# Mutating a minibinder against an archaeal DUF504 protein

The target was a DUF504 domain-containing protein from Archaea, possibly just one domain of it. Its binding site combined an exposed strand, an arginine-bearing helix and a C-terminal tail rich in prolines and basic residues.

Target sequence: MARLSKAKRVKRRWVGVRLKREPDREYLESEIQYLIPDSDLRLYDLQKDGQYSIAIIRVPLPDLPRFRMVSEECEWIEPLTTSGKIRLVRERLSIPKPPRRR

Starting minibinder, 77 residues: MEYYEVIFFDQKTGENQSFVVEVDENGYVLRTVSYGKKKVSDPMKMYEKMWDDDDYSITVNPITKEEFEAIVAKYGQ

All structures and binding effects here were computed, not measured.

In the starting model, the binder's fourth strand lay against target Tyr44 and Asp45. Its first helix faced target Arg87, Arg90 and the tail prolines, while its loop at residues 27–29 met the end of the tail. Each step below was made on the best design so far, called the parent, and compared with it.

## Step 1: Asp54→Trp + Val60→Ile

The prediction for Asp54→Trp + Val60→Ile: probably a worse binder. In the parent, loop residue Asp54 touched target Trp14 and hydrogen-bonded with target Tyr44 and Ile86, while Val60, on the fourth strand, rested against target Pro96.

The variant could not be placed reliably on the target. A bulky indole may not fit where a small carboxylate did, but neither mutation was tested alone.

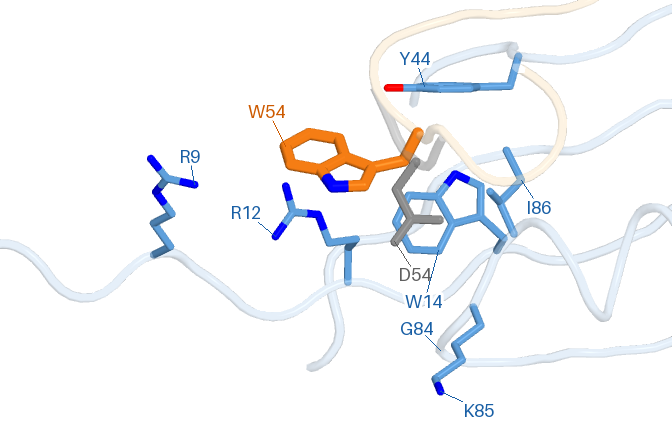
Asp54→Trp, with the old side chain in gray, the new one in orange and target residues, including Trp14, Tyr44 and Ile86, in blue. Dashes in these pictures mark polar contacts in a single prediction; some don't hold up in repeat predictions, and the text doesn't count them.

## Step 2: Met50→Trp

Applied to this binder, Met50→Trp was predicted to be neutral for binding. This first-helix position hydrogen-bonded to target Arg90 through its backbone, which either residue could do. Binder Asp53 gained a backbone bond to the same arginine, but the larger ring found no new partner, and the parent was kept.

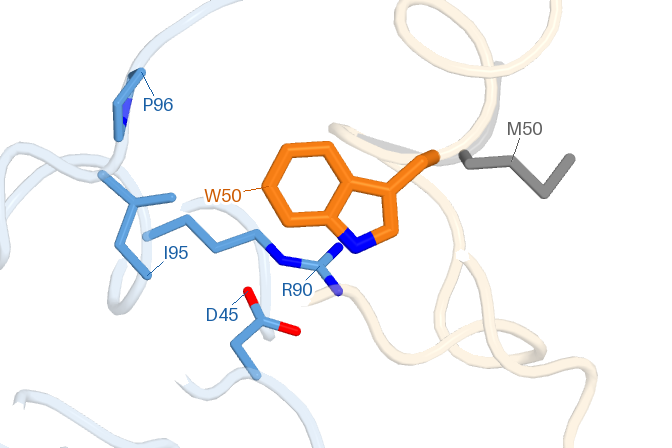
Met50→Trp with target Asp45, Arg90, Ile95 and Pro96.

## Step 3: Trp51→Arg + Val60→Glu

In the Trp51→Arg + Val60→Glu variant, the predicted interaction was weakened. From the first helix, Trp51 had spanned target Arg87, Arg90, Glu91, Lys97 and Pro98 and hydrogen-bonded to the backbone of Pro96.

No dependable binding mode emerged. Arginine among basic residues could be repelled, and glutamate beside target Pro96 would put charge against a nonpolar ring. Either could account for the loss.

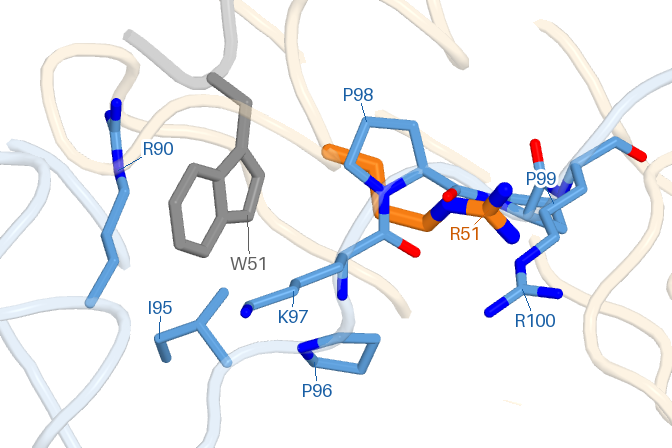
Trp51→Arg laid onto the parent's pose, with target Arg90 and Ile95 through Arg100.

## Step 4: Trp51→Val

The computed verdict on Trp51→Val: probably a neutral change. Valine gave up the indole's broad reach but kept the backbone bond to target Arg90 and touched Pro96 and Arg100.

Binder Val21 and Tyr47 picked up contacts with target Pro98, and Val60 with target Lys97, while binder Gly27 and Tyr28 lost contacts farther along the tail. These shifts may have offset each other. Trp51 stayed.

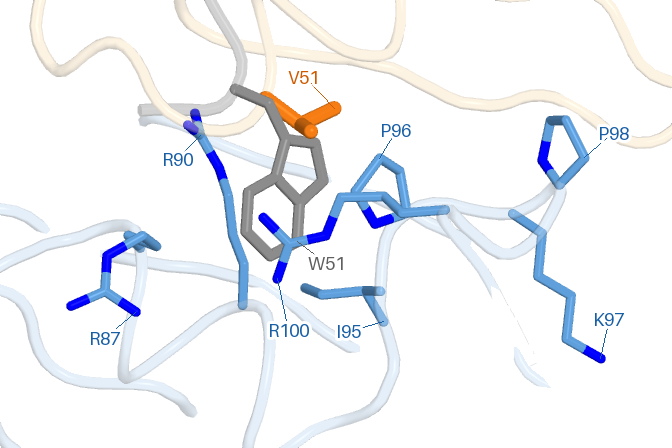
Trp51→Val with target residues including Arg90, Pro96 and Arg100.

## Step 5: Ser57→Asn

Ser57→Asn was predicted to be strongly detrimental to binding. Ser57 sat on the fourth strand against target Tyr44, next to the backbone bond between binder Ile58 and target Asp45. With asparagine, the complex became uncertain, which suggests that this closely fitted stretch had little room for a longer amide.

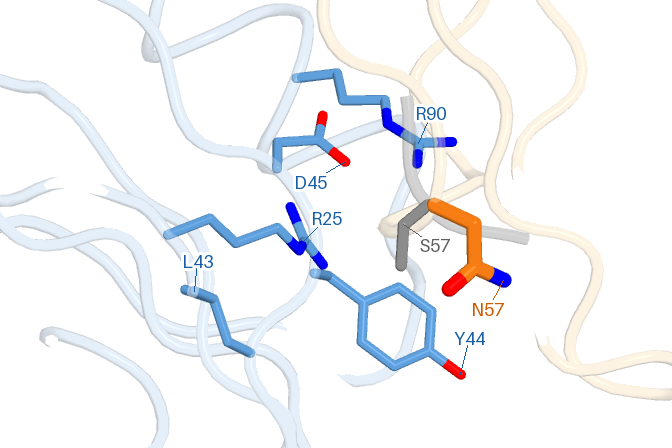
Ser57→Asn laid onto the parent's pose, with target residues including Tyr44 and Asp45.

## Step 6: Phe9→Asp

With Phe9→Asp, the modelled interaction was weakened. Phe9, on the first strand, had leaned against target Arg25. Aspartate might seem a natural partner for arginine, but the variant had no convincing placement. The aromatic face probably offered a broad surface that a short, well-solvated carboxylate could not replace.

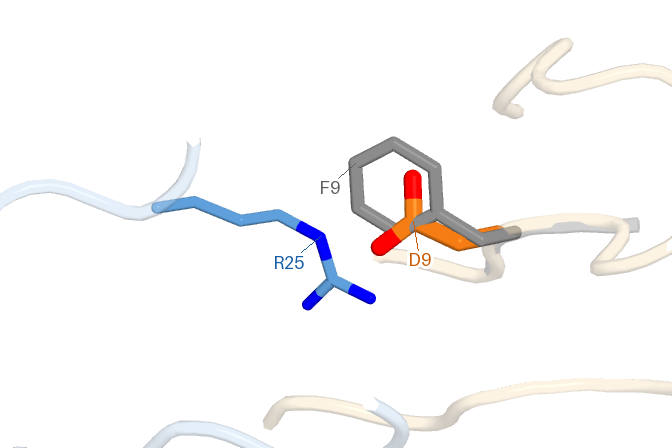
Phe9→Asp laid onto the parent's pose, with target Arg25.

## Step 7: Lys45→Asp

The prediction for Lys45→Asp: probably a worse binder. Lys45, in the first helix, only grazed target Arg101. Reversing its charge looked complementary on paper, yet left the binding geometry unresolved. So slight a contact does not explain the loss, though aspartate's poor helix propensity might contribute.

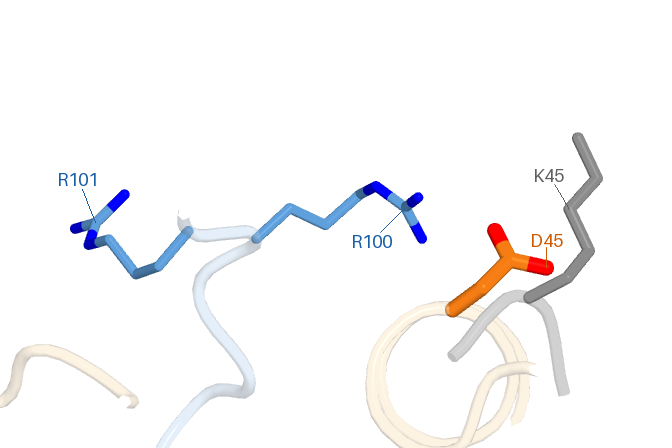
Lys45→Asp with target Arg100 and Arg101.

## Step 8: Asp52→Trp

Applied to this binder, Asp52→Trp was predicted to be highly detrimental. Asp52 lay at the end of the first helix against target Arg87, and the variant gave no trustworthy complex. A small acid plausibly suited that basic surface better than a large, uncharged ring.

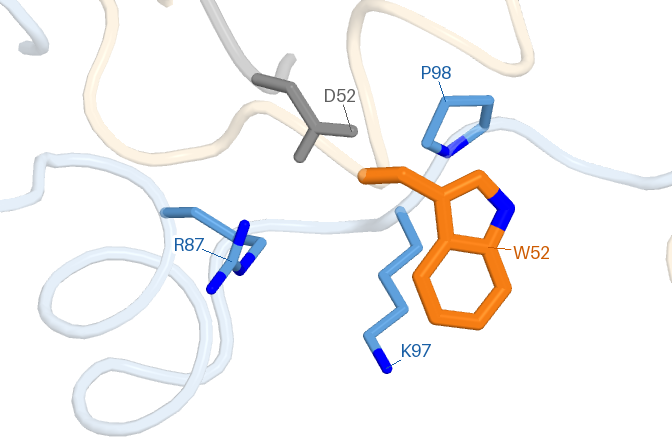
Asp52→Trp laid onto the parent's pose, with target Arg87, Lys97 and Pro98.

## Step 9: Asp53→Ser

In the Asp53→Ser variant, the predicted interaction was strengthened. Asp53, in the loop after the first helix, had only brushed target Ile86 and Arg90, whereas serine hydrogen-bonded to Arg90 through its backbone.

That bond had also appeared in step 2 without benefit, so it is unlikely to be the whole explanation. Removing a charge from a run of aspartates may have helped the loop settle. Ser53 was carried forward.

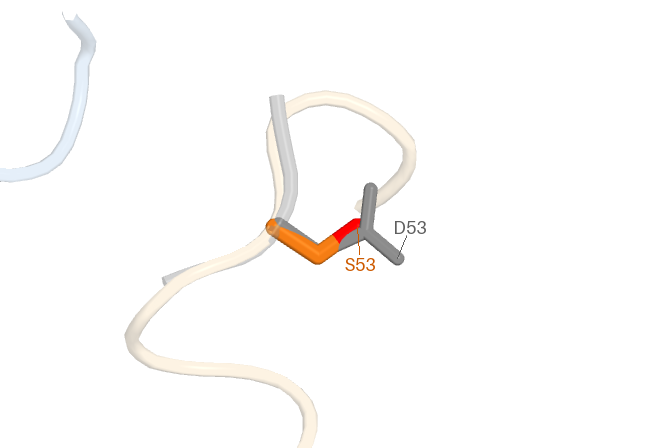
Asp53→Ser, with no target residue close enough to be drawn.

## Step 10: Tyr28→Gln

The computed verdict on Tyr28→Gln: probably a worse binder. The loop tyrosine had lain along target Arg100, Arg101 and Arg102, but glutamine scarcely reached Arg102.

Binder Gly27 and Val29 lost their backbone bonds with target Arg100, and Tyr47 lost contact with target Pro99. A new backbone bond between binder Ile58 and target Leu46 did not compensate. The ring seems to have held the tail in position for backbone pairing.

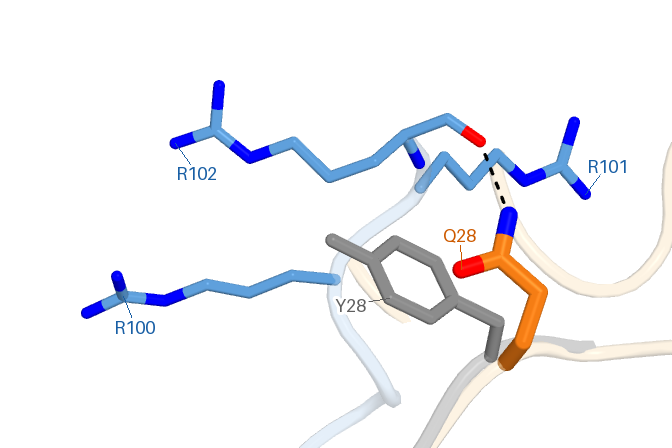
Tyr28→Gln with target Arg100, Arg101 and Arg102.

## Step 11: Gly27→Asn + Tyr28→Glu

Together, Gly27→Asn + Tyr28→Glu were predicted to be detrimental to binding. Asn27 kept the loop's backbone bond with target Arg100 and added contact with Pro99, while Glu28 retained only Arg102. Binder Tyr47 lost target Lys97, and binder Thr59 switched its hydrogen bond from target Leu46 to Arg25.

Given step 10, losing the aromatic ring was the likelier cause, although this pair could not establish that.

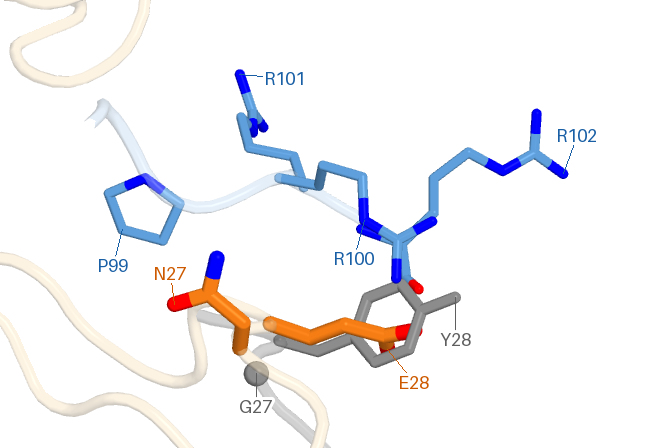
Gly27→Asn + Tyr28→Glu with target Pro99 through Arg102.

## Step 12: Lys45→Tyr

With Lys45→Tyr, the modelled interaction was greatly weakened. The lysine's marginal contact with target Arg101 gave way to a complex with no reliable arrangement. Since both an acid and an aromatic fared poorly here, lysine may have supported the binder's own helix or charge balance, roles that interface contacts would not reveal.

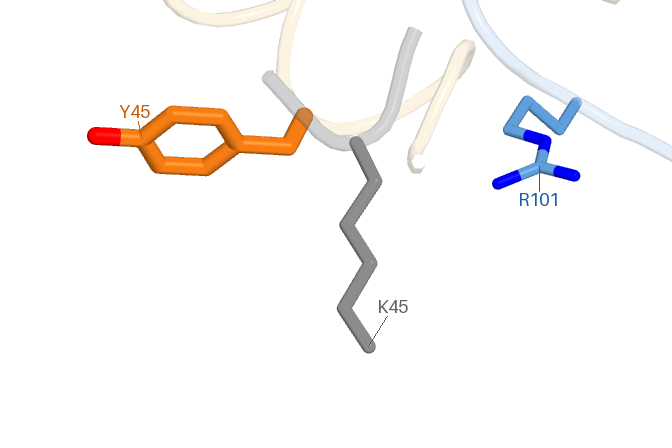
Lys45→Tyr laid onto the parent's pose, with target Arg101.

## Step 13: Glu5→Lys + Gly27→Asn

The prediction for Glu5→Lys + Gly27→Asn: probably a better binder. Position 5, on the first strand, had no lasting contact with the target before or after. Asn27 again added contact with target Pro99 while preserving the backbone bond with Arg100, and binder Glu48 gained a salt bridge to target Arg101.

The benefit could have come from the extra loop contact, an indirect effect of the charge reversal, or both. Both mutations joined Ser53 in the parent.

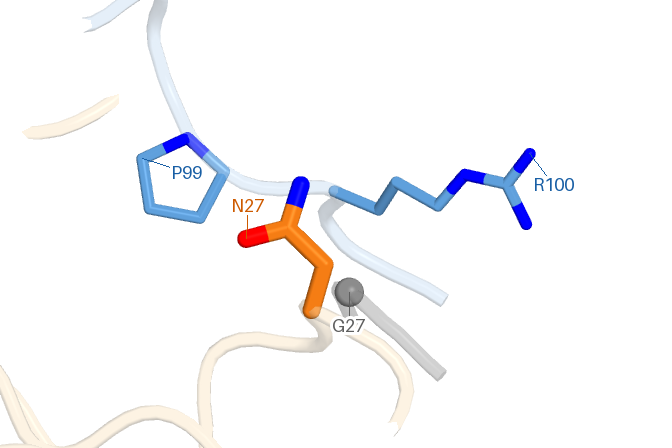
Gly27→Asn with target Pro99 and Arg100.

## Step 14: Val23→Leu

Applied to this parent, Val23→Leu was predicted to be detrimental. Either side chain on the second strand touched target Pro99, but with leucine, binder Met44 lost contact with target Pro98. The longer side chain may have nudged the tail away from the helix, so even a conservative hydrophobic swap could disturb the fit.

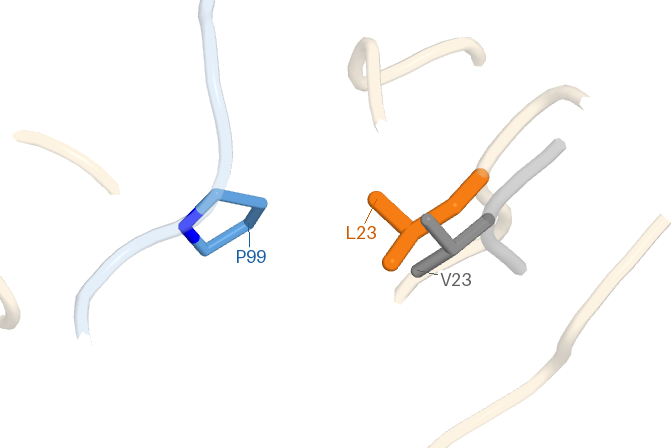
Val23→Leu with target Pro99.

## Step 15: Thr32→Ile

In the Thr32→Ile variant, the predicted interaction was greatly strengthened. Neither residue at this third-strand position made persistent contact with the target, yet the target's tail shifted register.

Binder Val23 moved from target Pro99 to Pro96, which binder Tyr4 now also touched. Binder Asn27 left Pro99 and hydrogen-bonded to the backbone of target Ser94, and both Asn27 and Val29 paired their backbones with target Lys97. Elsewhere, binder Gln11 lost its bond to target Leu43.

Isoleucine suits strands and is more hydrophobic than threonine, so it may have firmed up the sheet beside the tail-binding loop. The contacts do not show how it caused the shift. Ile32 was carried forward.

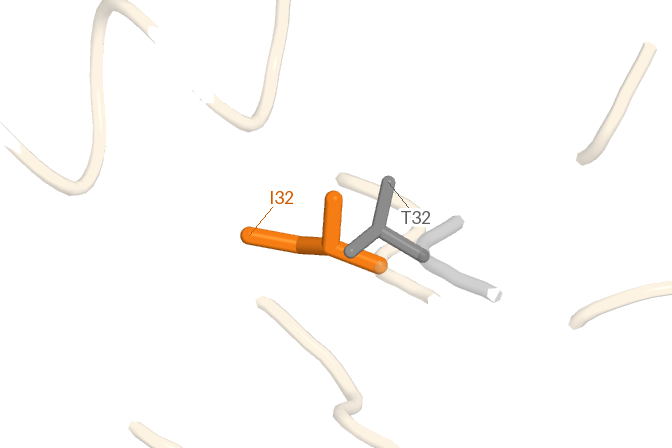
Thr32→Ile, with the old binder laid onto the new pose and no target residue close enough to be drawn.

## Step 16: Tyr4→Trp + Asn27→Gln

The computed verdict on Tyr4→Trp + Asn27→Gln: probably a neutral change. Trp4, on the first strand, met target Pro96 as tyrosine had, consistent with either ring suiting proline. Gln27 still touched target Ser94 and paired with the Lys97 backbone, but lost the hydrogen bond to Ser94.

Binder Asn26 and Trp51 gained bonds to target Lys97 and Ile95, respectively, while Val23 lost target Pro96 and Tyr28 lost target Pro99. The exchanges apparently balanced, and the parent was retained.

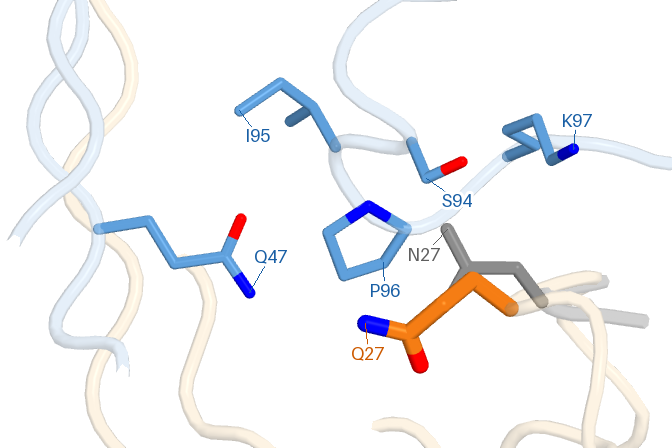
Asn27→Gln with target Gln47 and Ser94 through Lys97.

## Step 17: Trp51→Tyr

Trp51→Tyr was predicted to be neutral for binding. Tyrosine covered much the same surface, including target Arg87, Arg90, Ile95, Lys97 and Pro98, though it lost Glu91. It hydrogen-bonded to the backbones of target Arg90 and Ile95 instead of Pro96, and binder Asp52 gained a salt bridge to target Arg87. One aromatic hydrogen-bond donor seemed to stand in for another, and Trp51 remained.

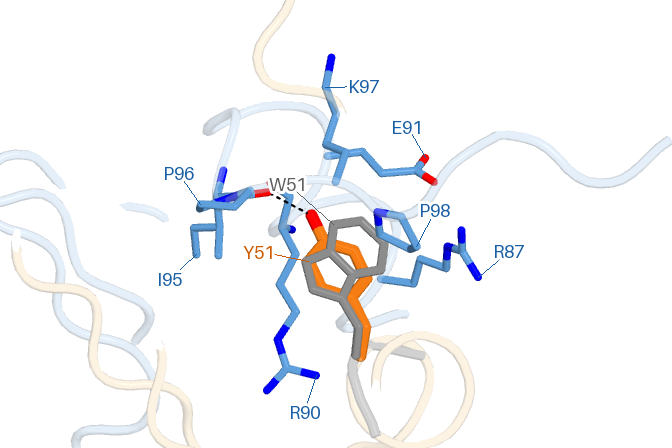
Trp51→Tyr with target Arg87, Arg90, Glu91 and Ile95 through Pro98.

## The resulting design: Glu5→Lys + Gly27→Asn + Thr32→Ile + Asp53→Ser

The best design came from step 15. It had a confidently modelled interface and was predicted to bind far better than the start.

Final sequence: MEYYKVIFFDQKTGENQSFVVEVDENNYVLRIVSYGKKKVSDPMKMYEKMWDSDDYSITVNPITKEEFEAIVAKYGQ

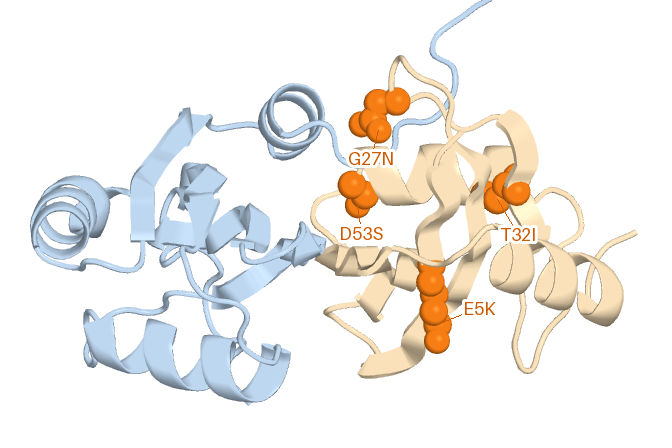
The final complex, with the target in pale blue, the binder in pale orange and the side chains that differ from the start as orange spheres.

## What this target wants from a binder

The predictions favored aromatic and compact hydrophobic side chains around the target's tail prolines, supplied by binder Tyr4, Val23, Tyr28, Val29, Tyr47 and Val60. Position 28 did best as an aromatic, and position 23 preferred valine to leucine. Binder residues 27 and 29 held the tail through backbone pairing, with an amide side chain at 27 reaching target Ser94. Trp51 spread widely across the site, yet tyrosine and valine did about as well, so extensive contact did not make it indispensable.

Along the target's strand and helix, the models favored backbone bonds from binder residues 58 and 60 to the strand, and from 51, 53 and 56 to target Arg90. Small side chains suited this region: serine at 53 and 57, aspartate at 52 and, less certainly, aspartate at 54.

The predictions argued against adding bulk there, and against introducing acids merely because the target is rich in arginine, particularly in place of binder Phe9 or Tyr28. They also favored keeping Lys45 and placing isoleucine at 32, so binder positions with little or no target contact deserve attention too.